The target is a bacterial Cupin type-2 domain-containing protein.

Target sequence: MTHEQNSSRFAGETTAAMNTAELEKQLHNEGFRHTYVWEDGPDRRYSDHTHPVETGHIILEGEMTLTMGGRSTTYRAGERCDGPAGAVHAACMGSAGCRYLIGEK

Starting nanobody, numbered sequentially along its chain: QVQLVESGGGMVQPGGSLRLSCAASGFTFSDYNMSWVRRAPGKGPEWVSTIGKIGGYASYAESVEGRFTISRDNAKNTLYLQMNSLKPEDTALYYCAKNDNPAGSLNPDYWGQGTQVTVSS

Computed backbone of the complex, before any changes:
């Protein structure tokens, strides 16, 4: 078995190129009726708020920090966070912004 | 003051096409995700489509996917909706919507006055 030299492609490029259409199909299969991509700029903040329906968020690029129930968690590309219907939460986008797929049930 | 002015509606036969336009002013158009929302007679608002700031990411309601195409021209501050293969159930008042908040597809911060689309034989 021969080892690859420095000219090989990074594996992260293939995993980071998730197909948005496949992710939308996944969300539709889970019962999310409205799915769309949302783009936020650097450090965009959303203060405490609620949604009347369950929401799903799949991070496509950048970072999102979700604060809910007194806890904050940062999500990066390929990661997912959901917001239960009626749950109070806040969000802050990273220094490079955040692009994410939203589903609304 | 934000202004959104829709145009391009009209009457067409089933299977026909229309292209809607929305002229935007009073804000930096390229900084915002934008949407189309429609309201059929006697019904509440229905989300149709959302496009990201640079126009590279467009999403559609299942009922219109494959038939409608949202686009934007940030140099002209204009949002578009190309509607093909129109059906009677597409009959509605179509609104251009400025989206300041995610996950509020039926509650945009600003709406235009709407442009009527009527599909009937």
């Amino acid at each position: 078995m021969t080892h690859e030299q420095n000219s090989s492609r990074f594996a992260g490029e293939t995993t980071a190129a998730m197909n948005t259409a496949e992710l939308e199909k996944q969300l539709h299969n889970e019962g999310f009726r409205h799915t769309y991509v949302w783009e936020d700029g650097p450090d965009r903040r959303y203060s405490d708020h609620t949604h009347p329906v369950e929401t799903g968020h799949i991070i496509l690029e950048g970072e999102m920090t979700l604060t809910m129930g007194g806890r904050s968690t940062t999500y990066r590309a390929g990661e997912r966070c959901d917001g239960p219907a009626g749950a109070v939460h806040a969000a802050c986008m990273g220094s490079a912004g955040c692009r994410y797929l939203i589903g609304e049930k | 003051q934000v202004q959104l002015v829709e145009s391009g509606g009209g009457m067409v036969q089933p299977g026909g096409s229309l292209r809607l336009s929305c002229a935007a002013s009073g804000f930096t158009f390229s900084d915002y995700n934008m949407s189309w929302v429609r309201r059929a007679p006697g019904k509440g608002p229905e989300w149709v489509s959302t496009i990201g700031k640079i126009g590279g990411y467009a999403s559609y309601a299942e009922s219109v996917e494959g038939r409608f195409t949202i686009s934007r021209d940030n140099a002209k501050n204009t949002l578009y909706l190309q509607m093909n293969s129109l059906k009677p159930e597409d009959t509605a008042l179509y609104y251009c919507a400025k989206n300041d908040n995610p996950a509020g597809s039926l509650n945009p911060d600003y709406w235009g006055q709407g442009t009527q689309v009527t599909v009937s034989s």

All structures and effects of mutations described here are computed predictions rather than measurements.

Q: If N to W at position 101 goes into the binder's CDR3, is the complex more or less stable?

A: It is predicted to be about equally stable, so the starting design remains the running best. N101 only grazes the target's W38, R44 and Y46. Tryptophan rests against target Y46 and H49, but binder P102 loses contact with target I102, which may offset the gain.

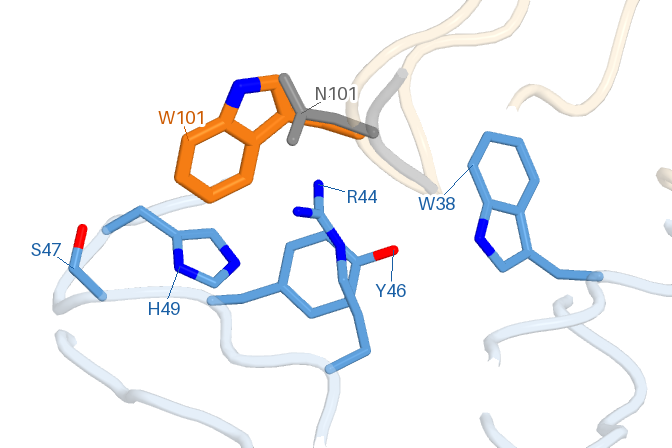
N to W at position 101, with the old side chain gray, the new one orange, and target W38, R44, Y46 and H49 blue. The close-ups each come from a single predicted structure, whose polar contacts are dashed; a bond that most other predictions lack is treated as absent in the text.

Q: If I introduce A to Y at position 103 in CDR3, does binding go down?

A: Yes, predicted binding drops, and alanine stays. A103 lies against target H51 and hydrogen-bonds through its backbone to target Y36. The mutant cannot be placed reliably, so it is only an inference that the ring is too large here.

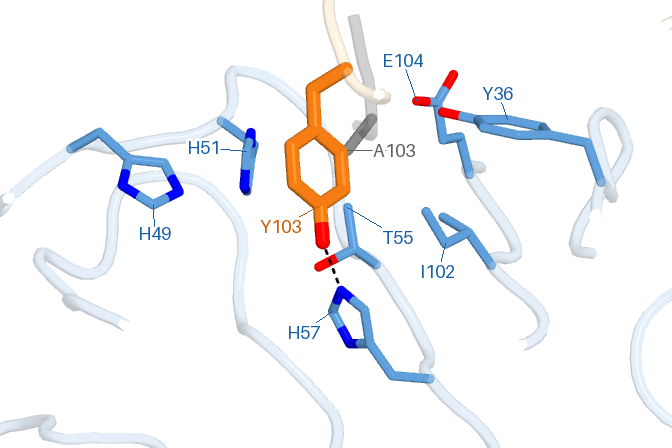
A to Y at position 103, with target Y36, H49, H51 and E104.

Q: Does S to I at position 105 in CDR3 compromise binding?

A: It doesn't; it greatly strengthens predicted binding, and this mutant becomes the running best. Serine hydrogen-bonds to target H34 and E104 and touches Y36. Isoleucine packs against target Y36 and E104 and bonds to E104 through its backbone, while binder T50 gains contact with target W38. A nonpolar side chain probably suits this aromatic strand surface better than a small hydroxyl.

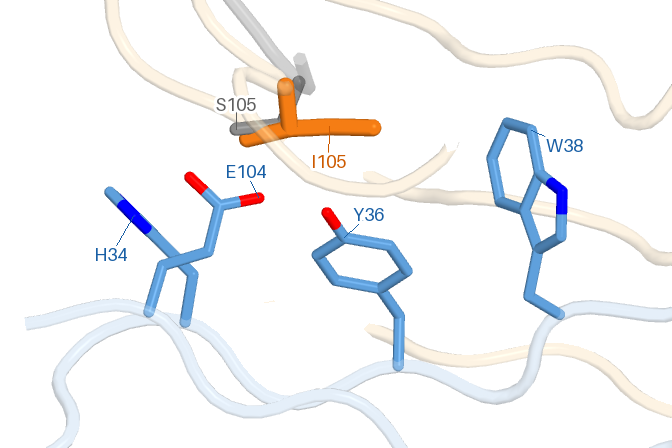
S to I at position 105, with target H34, Y36, W38 and E104.

Q: How does S to H at position 59 in CDR2 rank against the running best?

A: Far below it in predicted binding, so serine stays. S59 sits against target Y36 and hydrogen-bonds to the backbone of target V37. The mutant has no dependable modelled position, but a ring may not fit so close to the strand.

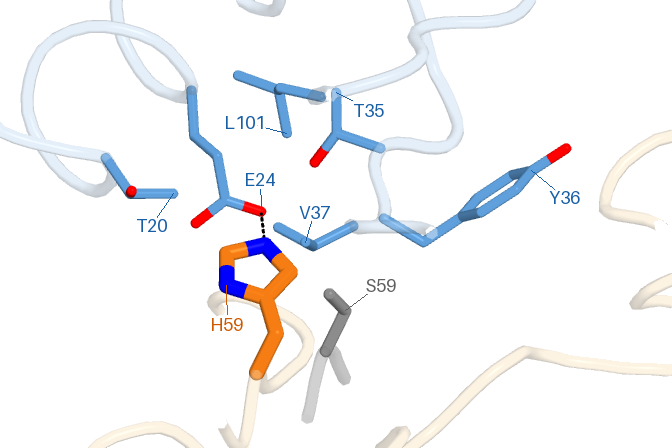
S to H at position 59, with target E24, Y36 and V37.

Q: Would you expect K to L at position 53 in CDR2 to destabilise the complex?

A: No, the complex is predicted to be much more stable, and L53 joins the running best. Leucine keeps lysine's packing and backbone hydrogen bond with target E39 and also reaches D40. Binder D31 replaces D100 in bonding to target R44, and binder N101 meets target H49. Although its target neighbours are acidic, position 53 seems to gain more from close packing than from positive charge.

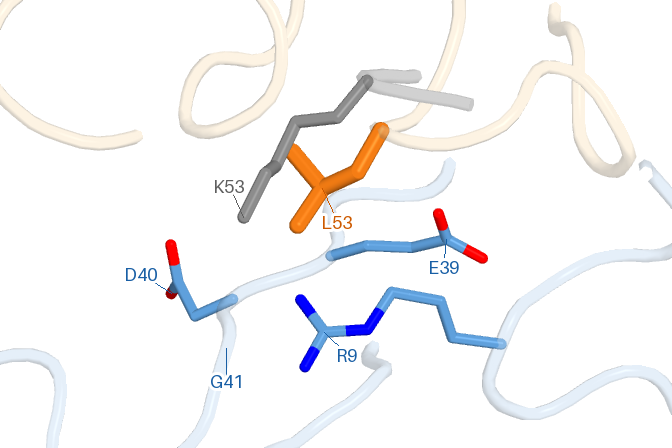
K to L at position 53, with target E39, D40 and G41.

Q: With I to R at position 54 in CDR2, is the complex more or less stable?

A: About equally stable in the prediction, and the running best is unchanged. Both side chains merely brush target E39, and arginine forms no salt bridge with it.

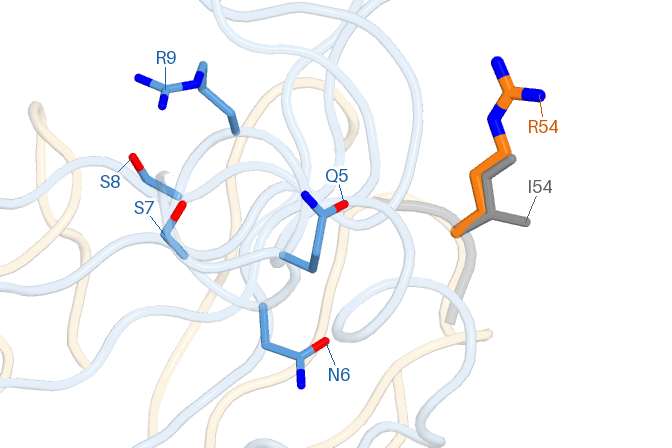
I to R at position 54, with target Q5 through R9.

Q: If I make D to E at position 31 in CDR1, does binding fall?

A: No, predicted binding holds steady, and aspartate stays. Either residue hydrogen-bonds to target R44 through its own backbone, which probably explains why extra side-chain length matters little.

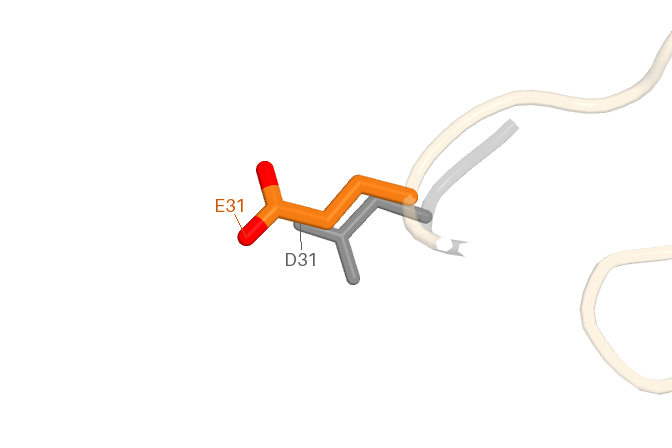
D to E at position 31, with no target residue near enough to be drawn.

Q: Can you tell me if N to F at position 33 in CDR1 compromises binding?

A: Yes, predicted binding is severely compromised, and the mutation is dropped. N33 lies against target W38 and hydrogen-bonds to the backbone of target E39. The mutant's placement is uncertain, but phenylalanine is bulkier and its side chain cannot make that bond, a plausible cause.

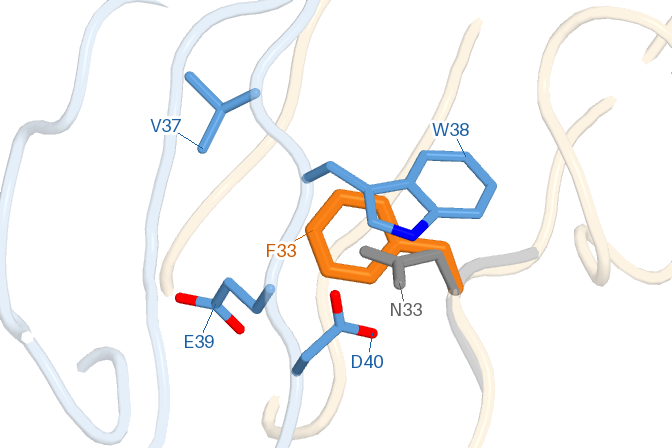
N to F at position 33, overlaid on the earlier design's pose, with target W38 and E39.

Q: Where does Y to W at position 32 in CDR1 rank against the running best?

A: Above it in predicted binding, so W32 is carried forward with L53 and I105. Tyrosine hardly reaches target R44, whereas tryptophan packs against it, perhaps because its broader ring offers arginine more surface. Binder P102 also gains a backbone hydrogen bond to target H51.

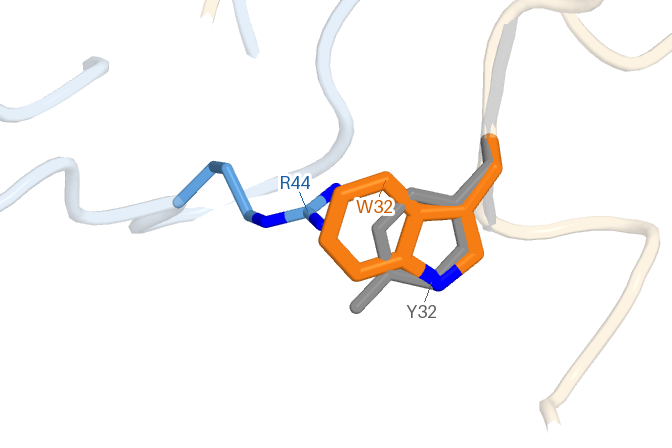
Y to W at position 32, with target R44.

Q: Would you expect N to D at position 33 in CDR1 to destabilise the complex?

A: Yes, a large loss of stability is predicted, and asparagine stays. No trustworthy arrangement emerges for the mutant. Aspartate is similar in size, so it might fit beside target W38, but its side chain cannot donate a hydrogen bond to the backbone of target E39 and brings negative charge to an acidic stretch. Together with phenylalanine, this suggests that the amide itself matters.

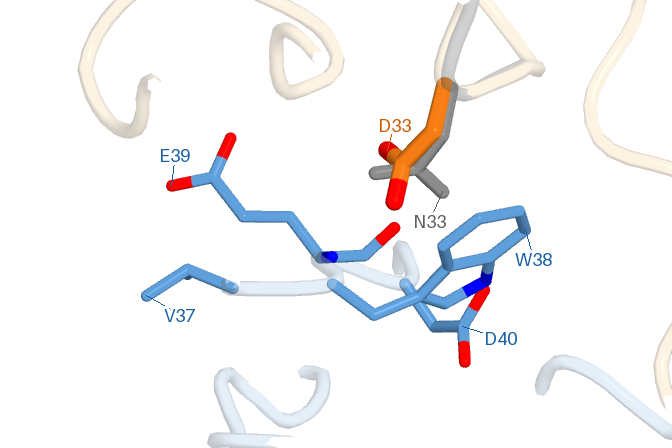
N to D at position 33, overlaid on the earlier design's pose, with target W38, E39 and D40.

Q: If I to L at position 105 goes into CDR3, is the complex more or less stable?

A: Less stable, by prediction, so isoleucine stays. In the running best, I105 touches target H34, Y36 and E104 and makes a backbone hydrogen bond to E104. Leucine keeps only the Y36 contact, and binder L106 loses target H34. Since the two side chains are isomers, the position of the branch appears to matter as well as nonpolar character.

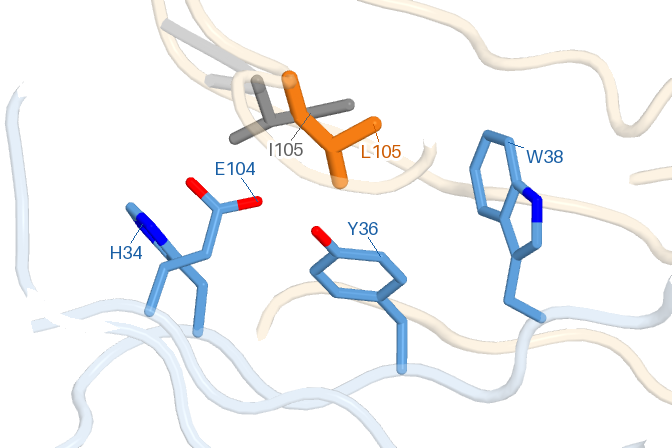
I to L at position 105, with target H34, Y36 and E104.

Q: If I introduce I to R at position 105 in CDR3, does binding go down?

A: Yes, predicted binding drops sharply, and isoleucine again stays. Arginine forms a salt bridge with target E104 and both touches and hydrogen-bonds to Y36, but gives up target H34 and the backbone bond to E104. Binder P102 gains contacts, while binder W47, T50 and N101 lose target H34, Y36 and H49, respectively. The charge pair apparently cannot make up for the disturbed packing.

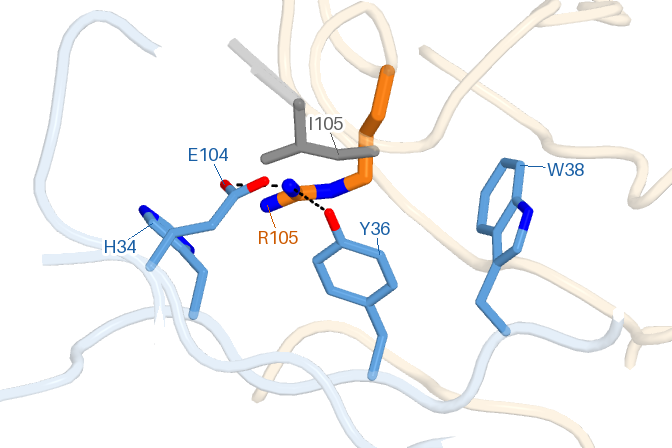
I to R at position 105, with target H34, Y36 and E104.

Q: Does S to K at position 59 in CDR2 compromise binding?

A: Yes, predicted binding suffers greatly, and serine is kept. Lysine forms a salt bridge with target E24 and touches V37, but loses serine's contact with target Y36 and its bond to the V37 backbone. Binder W47 and T50 also lose target H34 and Y36, respectively. As with histidine, a larger residue seems unable to replace a small hydroxyl beside the strand.

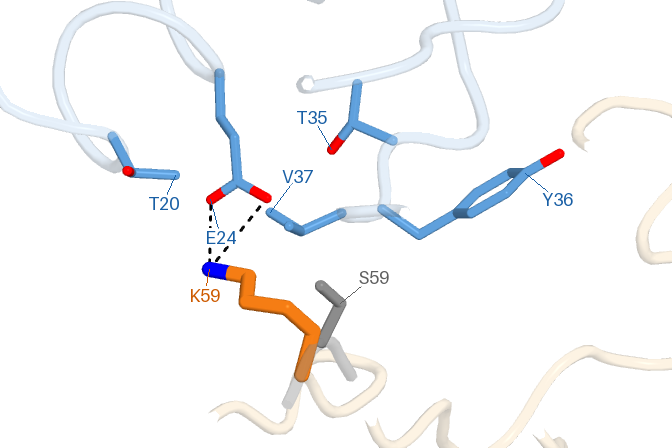
S to K at position 59, with target E24, Y36 and V37.

Q: How does G to Y at position 52 in CDR2 compare with the running best?

A: It ranks far lower in predicted binding, so glycine stays. G52 makes only glancing contact with target E39, and the mutant has no reliable placement to explain the loss. Tyrosine may lack room, or the loop may need glycine's backbone freedom.

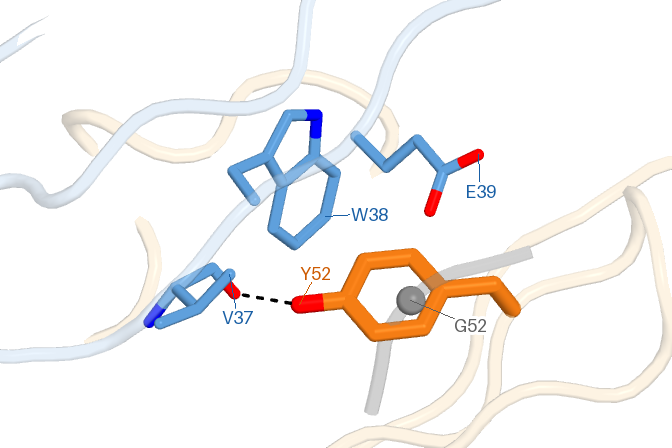
G to Y at position 52, with target V37, W38 and E39.

Q: Would you expect N to L at position 101 in CDR3 to destabilise the complex?

A: No, predicted stability stays about the same, and the running best keeps asparagine. Leucine retains its contacts with target Y46 and H49 and adds H51, while the backbone bond of binder P102 shifts from target H51 to Y36. As with tryptophan, added contact brings no evident benefit.

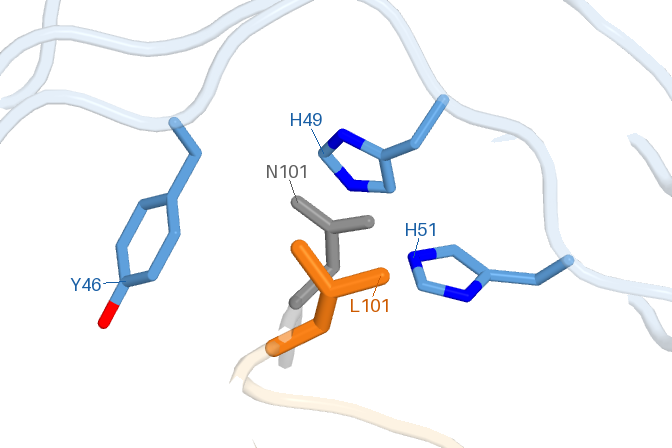
N to L at position 101, with target Y46, H49 and H51.

Q: With N to P at position 101 in CDR3, is the complex more or less stable?

A: It is predicted to be much less stable, and the mutation is dropped. Proline still touches target Y46 and H49, but binder D31 and P102 lose their backbone bonds to target R44 and H51, and binder A103 leaves target E104. Binder P102 does gain target Y36 and I102. Since larger residues are tolerated here, proline's constrained backbone is the likelier cause.

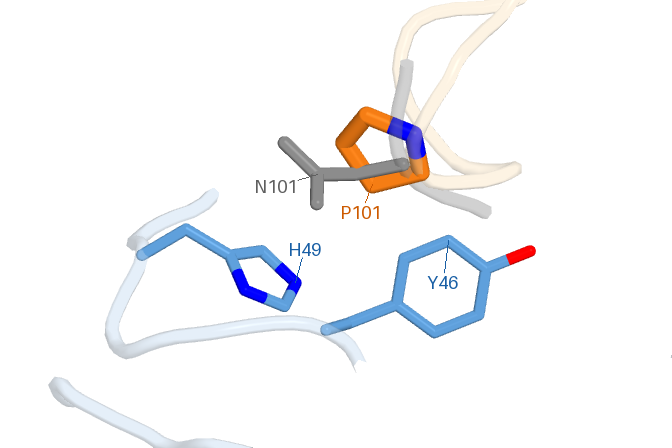
N to P at position 101, with target Y46 and H49.

Q: If I introduce N to F at position 33 now that the binder carries W32, does binding go down?

A: Yes, predicted binding again falls steeply, and N33 stays, with its contact to target W38 and its bond to the target E39 backbone. The mutant still cannot be positioned with confidence, and the new neighbour does not appear to make the amide dispensable.

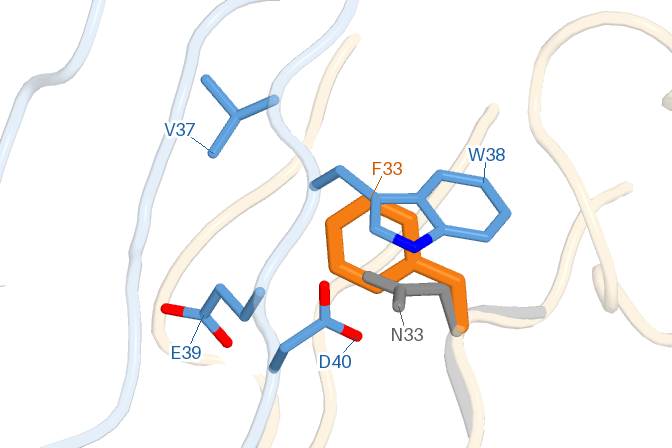
N to F at position 33, overlaid on the earlier design's pose, with target V37 through D40.

Q: Does I to T at position 54 in CDR2 compromise binding?

A: No, predicted binding is intact but no better, so isoleucine stays. Both residues only skim target E39, though binder Y57 gains contact with it in the mutant. With arginine also neutral, this side chain seems to contribute little.

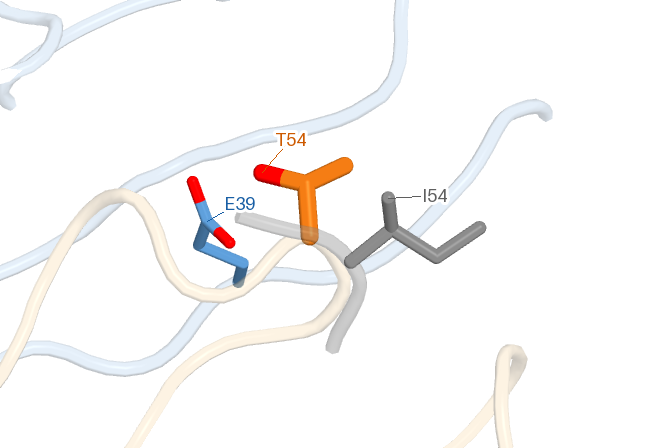
I to T at position 54, with target E39.

The best design overall combines Y to W at position 32, K to L at position 53 and S to I at position 105, and ranks far above the start in predicted binding.

Final sequence: QVQLVESGGGMVQPGGSLRLSCAASGFTFSDWNMSWVRRAPGKGPEWVSTIGLIGGYASYAESVEGRFTISRDNAKNTLYLQMNSLKPEDTALYYCAKNDNPAGILNPDYWGQGTQVTVSS

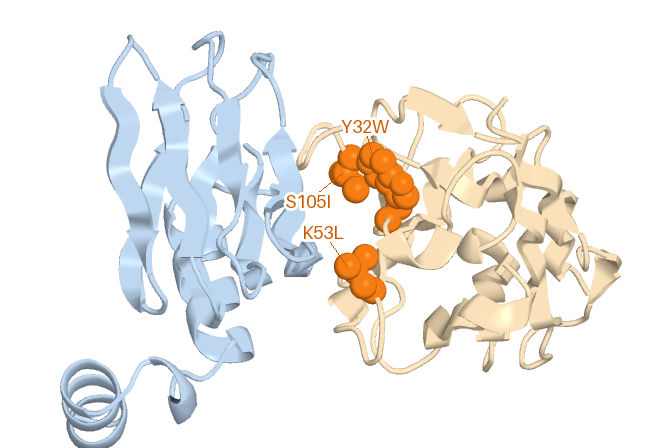
The whole final complex, with the target pale blue, the binder pale orange and the side chains that differ from the start as orange spheres.

The predictions favor a binder that packs closely on the target's strands around H34, Y36, W38, E39 and E104, and reaches R44, Y46, H49 and H51. Among the residues tried, they prefer isoleucine at binder position 105, leucine at 53 and tryptophan at 32. They also favor the small polar binder residues N33 and S59, which hydrogen-bond to the target's backbone, and the compact G52 and A103. Binder W47, T50, Y57, P102, G104 and L106 contribute modelled contacts too, but are never varied.

Binder positions 31, 54 and 101 tolerate some change without predicted gain. The predictions argue against tyrosine's bulk at 52 or 103, larger residues at 59, loss of the amide at 33 and proline at 101. They also disfavor trading a close fit and hydrogen bonds involving backbone for a salt bridge at 59 or 105.